Mutating a nanobody against a Bacteroides DUF6088 family protein

The target, a DUF6088 family protein from Bacteroides: MGANSSYKAMYDIVEHAKEGTIFIPDDFTTCGTPDAVRSGLSRLCRNGKLCRFAKGIYYIPTYDKWDGTQREPSLDAIALKIAQRDNARVIPTGAYALNKLGLSTQSGGKE

The starting nanobody (VHH): DVQLQASGGGSVQAGGSLRLSCVASQNLSSFLAIGWYRQVPGSQRERVALIFGDQIIMAGSVEGRFTISRDNAKNSIYLQMNNLKPEDSAVYYCRAKSSSTYWGQGTQVTVSS

The two are predicted to dock like this:
Amino acid sequence: MGANSSYKAMYDIVEHAKEGTIFIPDDFTTCGTPDAVRSGLSRLCRNGKLCRFAKGIYYIPTYDKWDGTQREPSLDAIALKIAQRDNARVIPTGAYALNKLGLSTQSGGKE
Amino acid sequence: DVQLQASGGGSVQAGGSLRLSCVASQNLSSFLAIGWYRQVPGSQRERVALIFGDQIIMAGSVEGRFTISRDNAKNSIYLQMNNLKPEDSAVYYCRAKSSSTYWGQGTQVTVSS
Repeated sequence: MGANSSYKAMYDIVEHAKEGTIFIPDDFTTCGTPDAVRSGLSRLCRNGKLCRFAKGIYYIPTYDKWDGTQREPSLDAIALKIAQRDNARVIPTGAYALNKLGLSTQSGGKE
Repeated sequence: DVQLQASGGGSVQAGGSLRLSCVASQNLSSFLAIGWYRQVPGSQRERVALIFGDQIIMAGSVEGRFTISRDNAKNSIYLQMNNLKPEDSAVYYCRAKSSSTYWGQGTQVTVSS
């Protein structure tokens, strides 16, 4: 999949997401290589489709209807996104099934 | 609960410098994020500088002029503000985020042209 195809796939995802949606590179792993995703995120920022909050954290800008000022995403939302990424990285697809079985059979300690 | 005490505001001529301090009642490592926001009357509070995990995030309008730093032993963060401009005039607030959000009291910065 070429760099333009990766960008088009990423653009489509972002275009159909709601304002204020937070994105991380992990959201685009199906669109291309890590380098293609990084370049695509940079291009989306240059085109005004995304704003960069921090390294590896992006969002669709929202604007106040009354005064037109841009709203930053909440730290709560960003914290949740990071926690979700970290859980997904620790529990791969195959490990998800094993963890679910472990939680079902691990009644001692915490439940 | 978490307390944040901000200080260091004042009046200064354009081109001048000020240093803001914020002392937290807990170790700084307990926060996902801690930093500075500012508010001009009639506007929303805006991020100026934030220590977010291991990253420092500066607003574009202050990049190159302001520096945020921390002293973990004193549970303190600092905002060094250089080459101040009239548009930097605002109330500056220290903010910390853990499971909850905490705000310090504001400290006024006034920059005269």

The site on the target combined a nonpolar helical surface (Leu75, Ile78, Ala79 and Ile82) with the strand residues Phe53, Ala54 and Ile57. Its charged residues included Arg52, Lys55, Glu72, Asp76 and Arg85. Numbering is sequential along each chain and follows no antibody scheme.

The binder initially met this site with Leu32 of CDR1, Arg47 of the framework, Leu50, Phe52, Gln55 and Ile57 of CDR2, and Arg95 and Lys97 of CDR3. Each round mutated the best design so far, called the incumbent. All structures and outcomes here were computed, and none was measured.

1. Carrying I57F, the binder was predicted to interact more weakly than the starting design. Its Ile57 had rested against target Phe53 and Ala54. The phenylalanine variant could not be placed reliably, so a poor fit of the larger ring was only an inference. Isoleucine stayed.

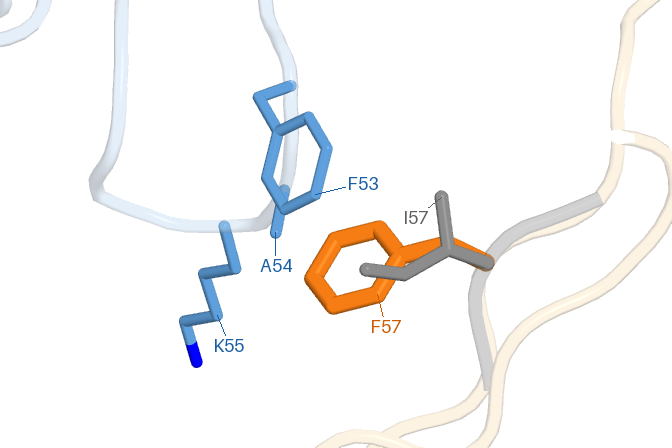
I57F laid onto the earlier pose, with the old side chain gray, the new one orange and target Phe53, Ala54 and Lys55 blue. The close-ups each come from a single predicted structure, whose polar contacts are dashed; the text goes by what most predictions agree on, which may be fewer bonds.

2. F52I gave a binder predicted to be tighter, and it became the incumbent. Phe52 had touched target Phe53, Leu75, Ile78 and Ile82, whereas isoleucine met Ala79 and Ile82 in a shifted pose. Binder Gln55 also gained a hydrogen bond to target Arg85. The smaller side chain may have let the loop settle more favorably.

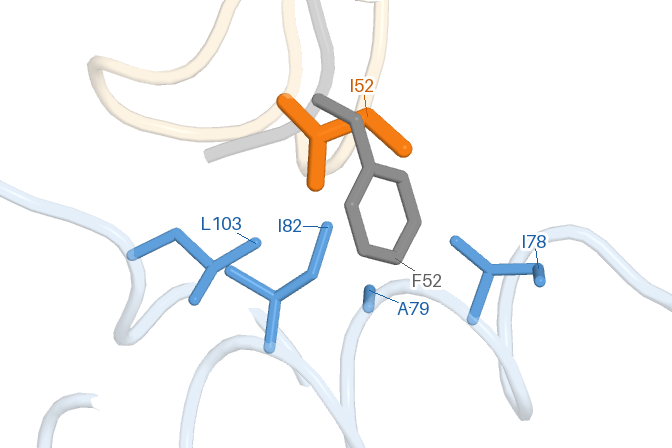
F52I, with the old binder laid onto the new pose, near target Ile78, Ala79 and Ile82.

3. For L32E+R95M, the computed binding outlook was positive, and both mutations were carried forward. Binder Leu32 had lain against target Ala79, Lys100 and Leu101. The pose shifted, and the new glutamate sat near the like charge of target Asp76, while Met95 kept the arginine's contact with target Leu75. Methionine suits such a nonpolar neighbor, but the contacts did not explain the gain, and neither mutation was tested alone.

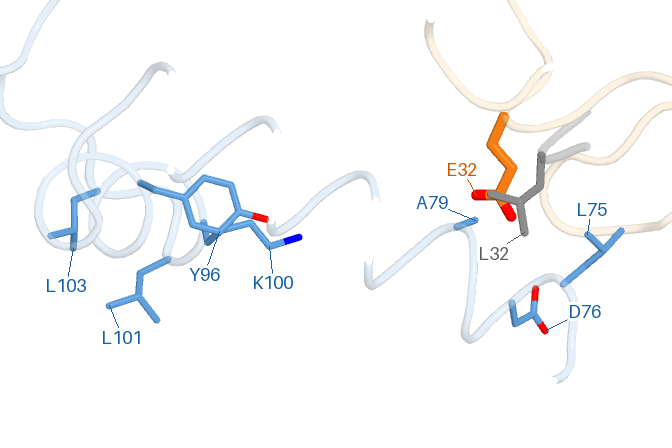
L32E among target Asp76, Ala79, Lys100 and Leu101.

4. The K97S variant seemed, in the prediction, to bind far less strongly than the incumbent. Binder Lys97 had lain against target Leu75 and formed a salt bridge with Asp76. No dependable pose emerged, but serine has neither the long hydrocarbon stem nor the charge to reproduce those contacts.

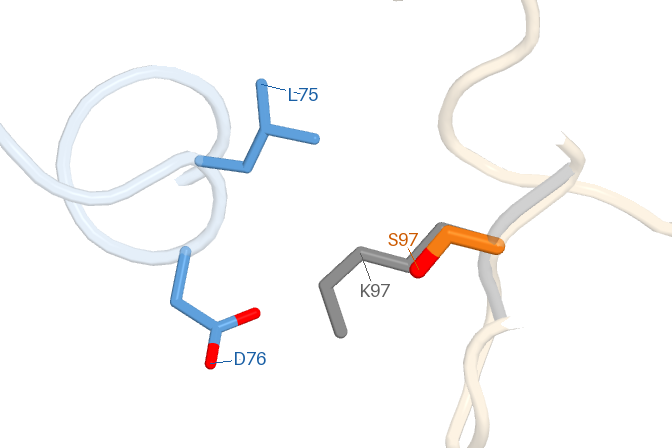
K97S laid onto the earlier pose, beside target Leu75 and Asp76.

5. The sequence containing K97D was predicted to bind far more loosely. Its pose was uncertain. Aspartate would probably give up the lysine's packing against target Leu75 and replace attraction to target Asp76 with repulsion.

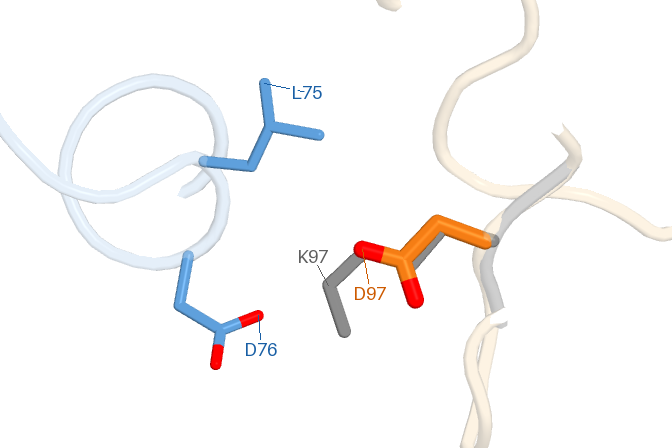
K97D on the earlier pose, with target Leu75 and Asp76.

6. In the Q55K variant, the modelled bond with the target was far weaker. Binder Gln55 had touched target Ile82 and hydrogen-bonded to both Arg85 and the backbone of target Lys55. The variant had no reliable pose, but lysine cannot accept a hydrogen bond as an amide does, and its charge might have repelled the arginine.

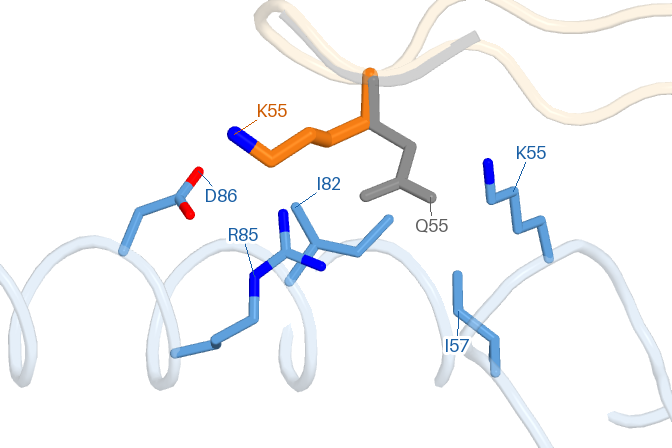
Q55K on the earlier pose, near target Lys55, Ile82 and Arg85.

7. With L50D+K97V, the binder formed a far weaker predicted interaction. Its Leu50 had only grazed target Leu75, while Lys97 had engaged both Leu75 and Asp76. An acid near a nonpolar surface and the loss of the lysine were both plausible costs, but the mutations came together and the complex could not be modelled with confidence.

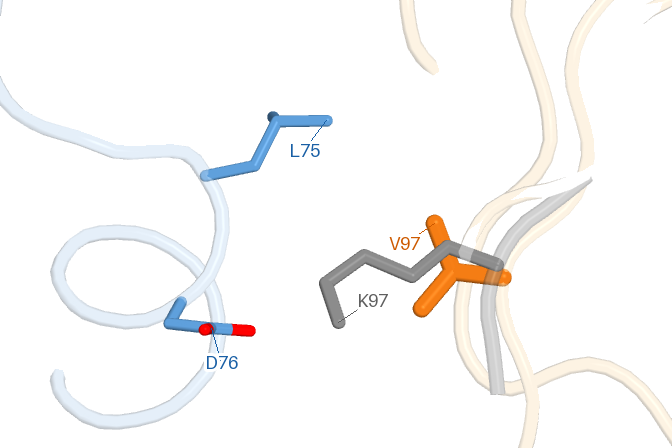
K97V on the earlier pose, beside target Leu75 and Asp76.

8. I52F left the binder far looser in the prediction. It restored the original phenylalanine, now alongside Glu32 and Met95, in place of the isoleucine that met target Ala79 and Ile82. Although the pose was unresolved, the result agreed with round 2 in favoring isoleucine over the ring.

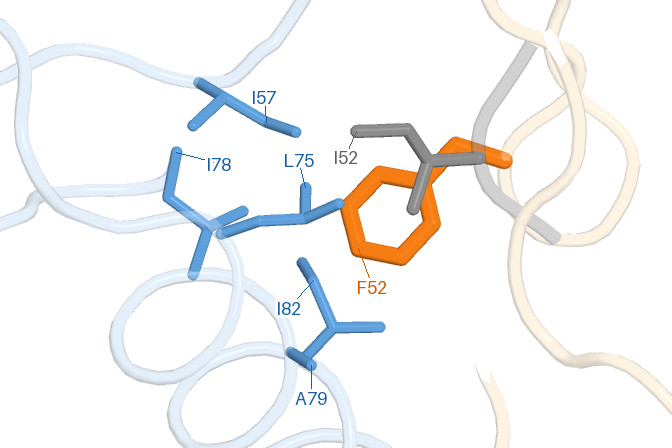
I52F among target Leu75, Ile78, Ala79 and Ile82.

9. The computed outlook for L50F was strongly negative. Binder Leu50 had scarcely reached target Leu75, whereas phenylalanine packed against both Leu75 and Phe53. These contacts did not explain the loss, and they showed that added packing need not improve a design.

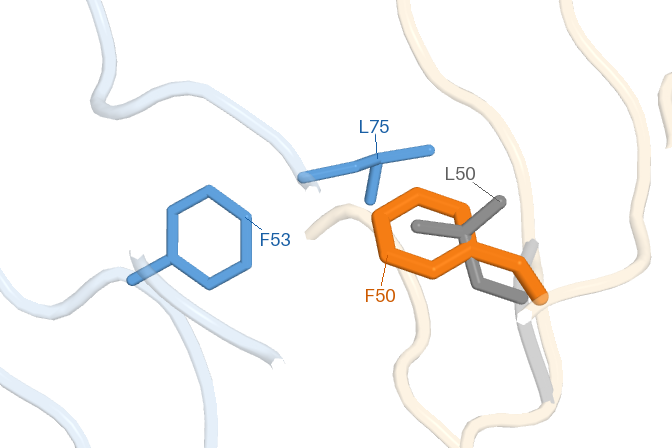
L50F, with the old binder laid onto the new pose, near target Phe53 and Leu75.

10. The I57F+M58Y variant appeared in the model to bind less strongly. Binder Phe57 kept the isoleucine's contact with target Ala54 but exchanged Phe53 for target Ile57 and Ile82. Binder Met58 had brushed target Phe53, and tyrosine brushed both Phe53 and Ala54. I57F had already fared worse alone, and the tyrosine did not rescue it.

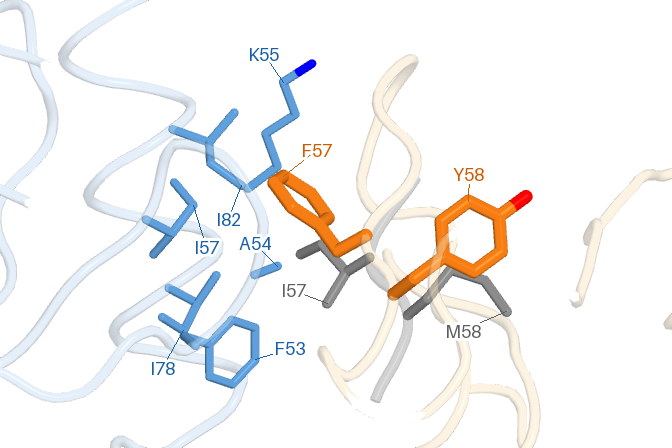
I57F+M58Y beside target Phe53, Ala54, Ile57 and Ile82.

11. The sequence containing K97L was expected to bind more loosely. Leucine preserved the contact with target Leu75 but lost the salt bridge to Asp76. As the pose shifted, binder Arg47 lost its hydrogen bond to the backbone of target Phe53, and binder Glu63 its salt bridge with target Arg52, although binder Glu32 escaped the like charge of Asp76. The retained packing may explain why leucine cost less than serine or aspartate.

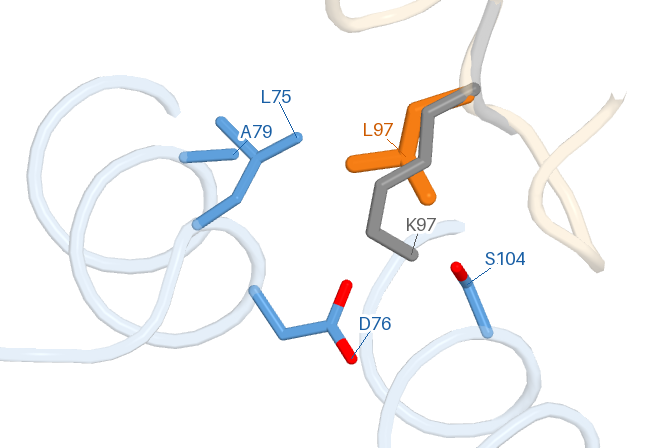
K97L, with the old binder laid onto the new pose, near target Leu75, Asp76 and Ala79.

12. In the L50R variant, predicted binding was far weaker, and no trustworthy pose was found. Binder Leu50 made only glancing contact with target Leu75, yet both an aromatic and a charged replacement had now proved costly. The position may have had little room for a larger side chain.

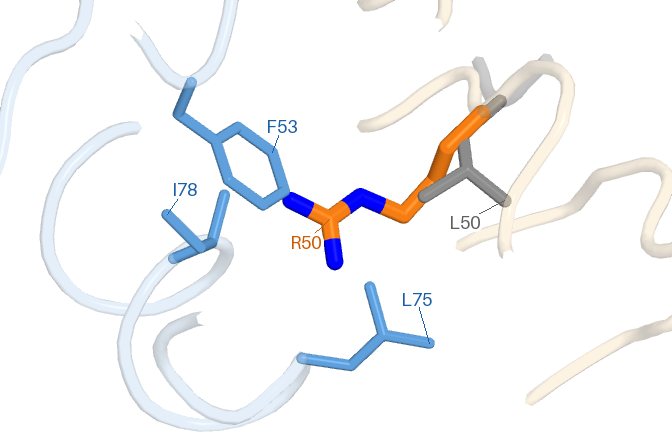
L50R on the earlier pose, near target Phe53, Leu75 and Ile78.

13. Carrying I57Y, the binder made a weaker predicted interaction than the incumbent. In a shifted pose, tyrosine touched target Ala54, Ile57 and Ile82 but gave up the isoleucine's contact with Phe53. Phenylalanine had made the same exchange in round 10, suggesting that a ring did not sit well against target Phe53 from this position.

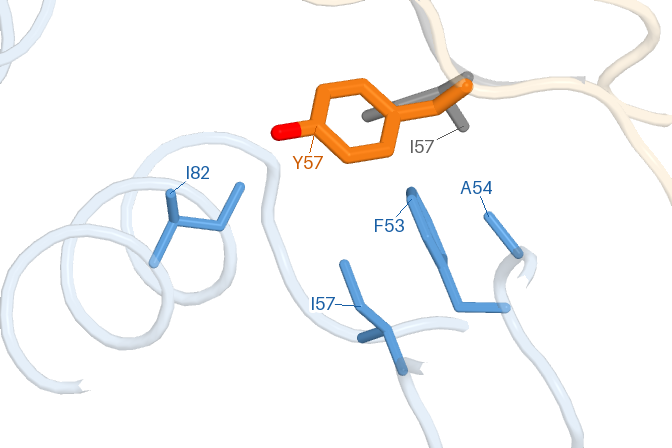
I57Y, with the old binder laid onto the new pose, near target Phe53, Ala54, Ile57 and Ile82.

14. I57V gave a binder predicted to be on par with the incumbent, which was retained. Valine, also branched at the beta carbon, touched target Phe53 and Ala54 as isoleucine had. The extra carbon of isoleucine apparently contributed little.

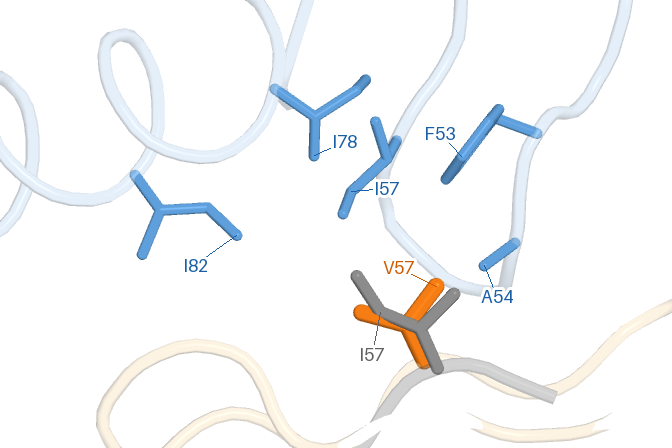
I57V beside target Phe53 and Ala54.

15. For I52T, the predicted outlook was sharply negative. Threonine keeps the branching of isoleucine but is shorter and carries a hydroxyl. The variant could not be positioned with confidence, though a polar group would plausibly be a poor partner for target Ala79 and Ile82, which binder Ile52 had covered.

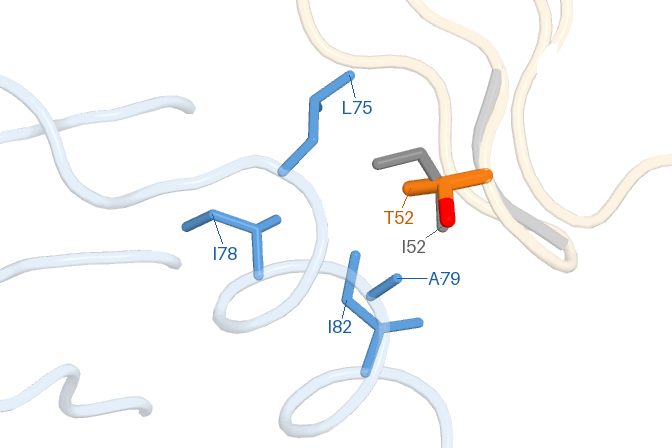
I52T on the earlier pose, near target Ile78, Ala79 and Ile82.

16. The Q55V variant seemed, by computation, to bind less strongly. Valine retained the contact with target Ile82 but lost the hydrogen bonds to target Arg85 and the Lys55 backbone. Together with round 6, this suggested that the value of glutamine lay in its neutral amide.

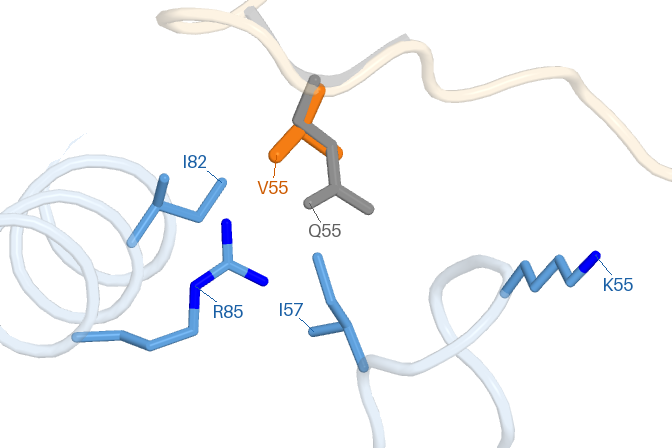
Q55V near target Lys55, Ile82 and Arg85.

17. The sequence containing I57P bound more loosely in the model. Proline kept the contact with target Phe53 but lost Ala54. Binder Gln55 also lost its hydrogen bond to target Arg85, and binder Asp54 came near the like charge of target Asp86. Proline's constrained backbone may have disturbed the neighboring loop.

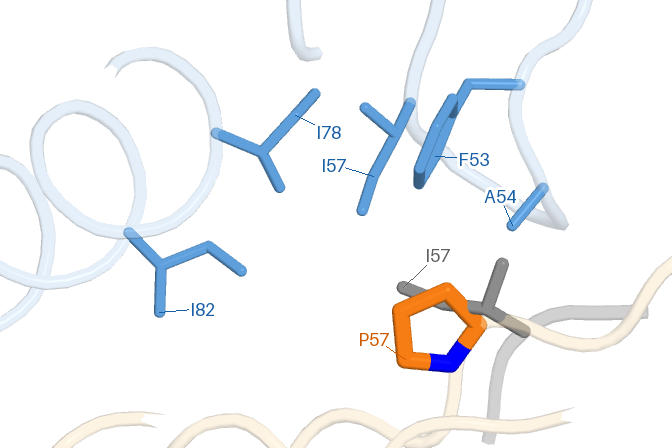
I57P beside target Phe53, Ala54 and Ile57.

18. In the I57L variant, the predicted bond with the target was far stronger, and this design became the incumbent. Leucine held on to target Phe53 and Ala54 and also reached target Ile57. It has the volume of isoleucine but branches one carbon farther out, which probably let it extend across the patch without abandoning Phe53 as the rings had.

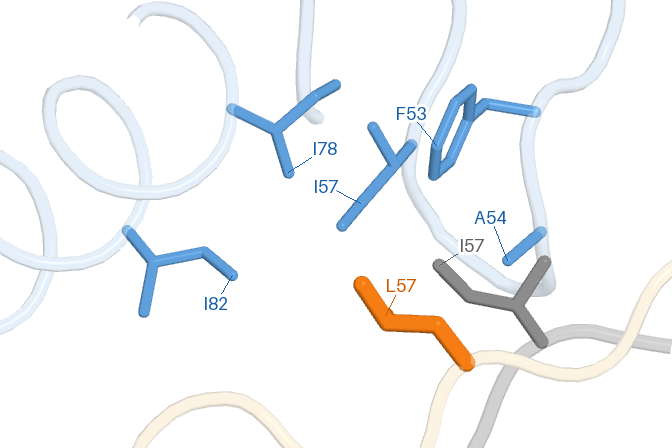
I57L with target Phe53, Ala54, Ile57, Ile78 and Ile82.

19. Carrying L57A+K97H, the binder formed a predicted interaction that roughly matched that of the incumbent, which stayed. Alanine kept only target Phe53 among the leucine's partners. Binder Lys97 by now touched target Leu75 without its salt bridge, and histidine kept that contact while hydrogen-bonding to Asp76. The pose shifted, and binder Gln55 regained its bond to the target Lys55 backbone and touched target Ile57. These gains may have offset the lost packing, but neither mutation was isolated.

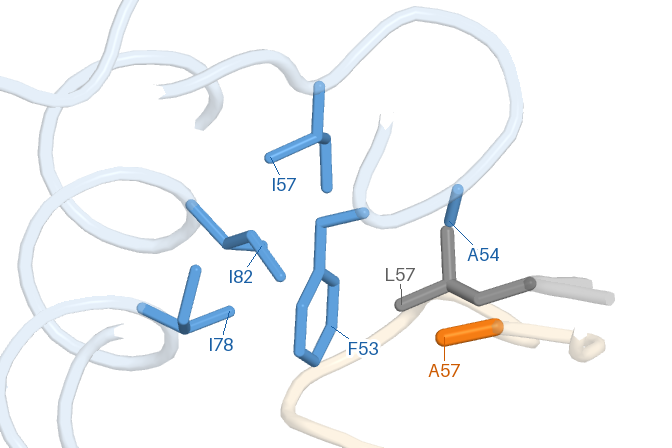
L57A near target Phe53, Ala54 and Ile57.

The best design was that of round 18, carrying L32E+F52I+I57L+R95M. It was predicted to bind far better than the starting nanobody, and its interface was modelled with moderate confidence.

Its sequence: DVQLQASGGGSVQAGGSLRLSCVASQNLSSFEAIGWYRQVPGSQRERVALIIGDQILMAGSVEGRFTISRDNAKNSIYLQMNNLKPEDSAVYYCMAKSSSTYWGQGTQVTVSS

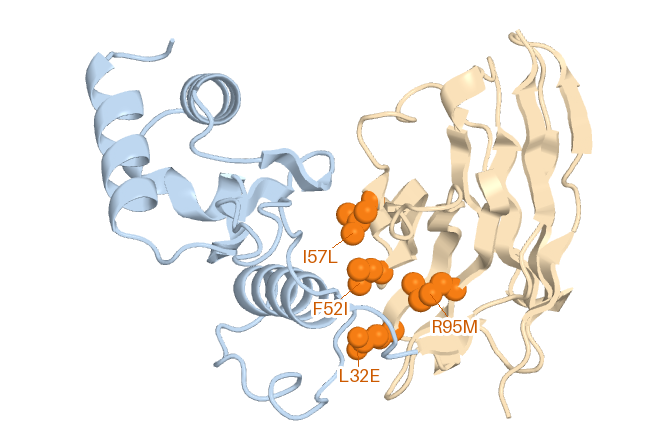
The whole final complex, with the target pale blue, the binder pale orange and the side chains that differ from the start as orange spheres.

The predictions favored medium-sized aliphatic side chains on the target's nonpolar surface: binder Ile52 against target Ala79 and Ile82, and binder Leu57 across target Phe53, Ala54 and Ile57. Polar contacts surrounded this core. Binder Gln55 offered an amide to target Arg85, while framework Arg47 and Glu63 paired with target Glu72 and Arg52, respectively. Binder position 97 did best with a side chain able to reach target Leu75 and present a positive or hydrogen-bonding group toward Asp76, although the final model lacked that salt bridge. Binder Glu32 and Met95 were supported only as a pair.

On the binder, the predictions disfavored aromatic rings at positions 50, 52 and 57, arginine at 50, threonine at 52, lysine or valine at 55, proline at 57, and serine, aspartate or leucine at 97. Across the nonpolar patch, the shape of a side chain appeared to matter more than added bulk.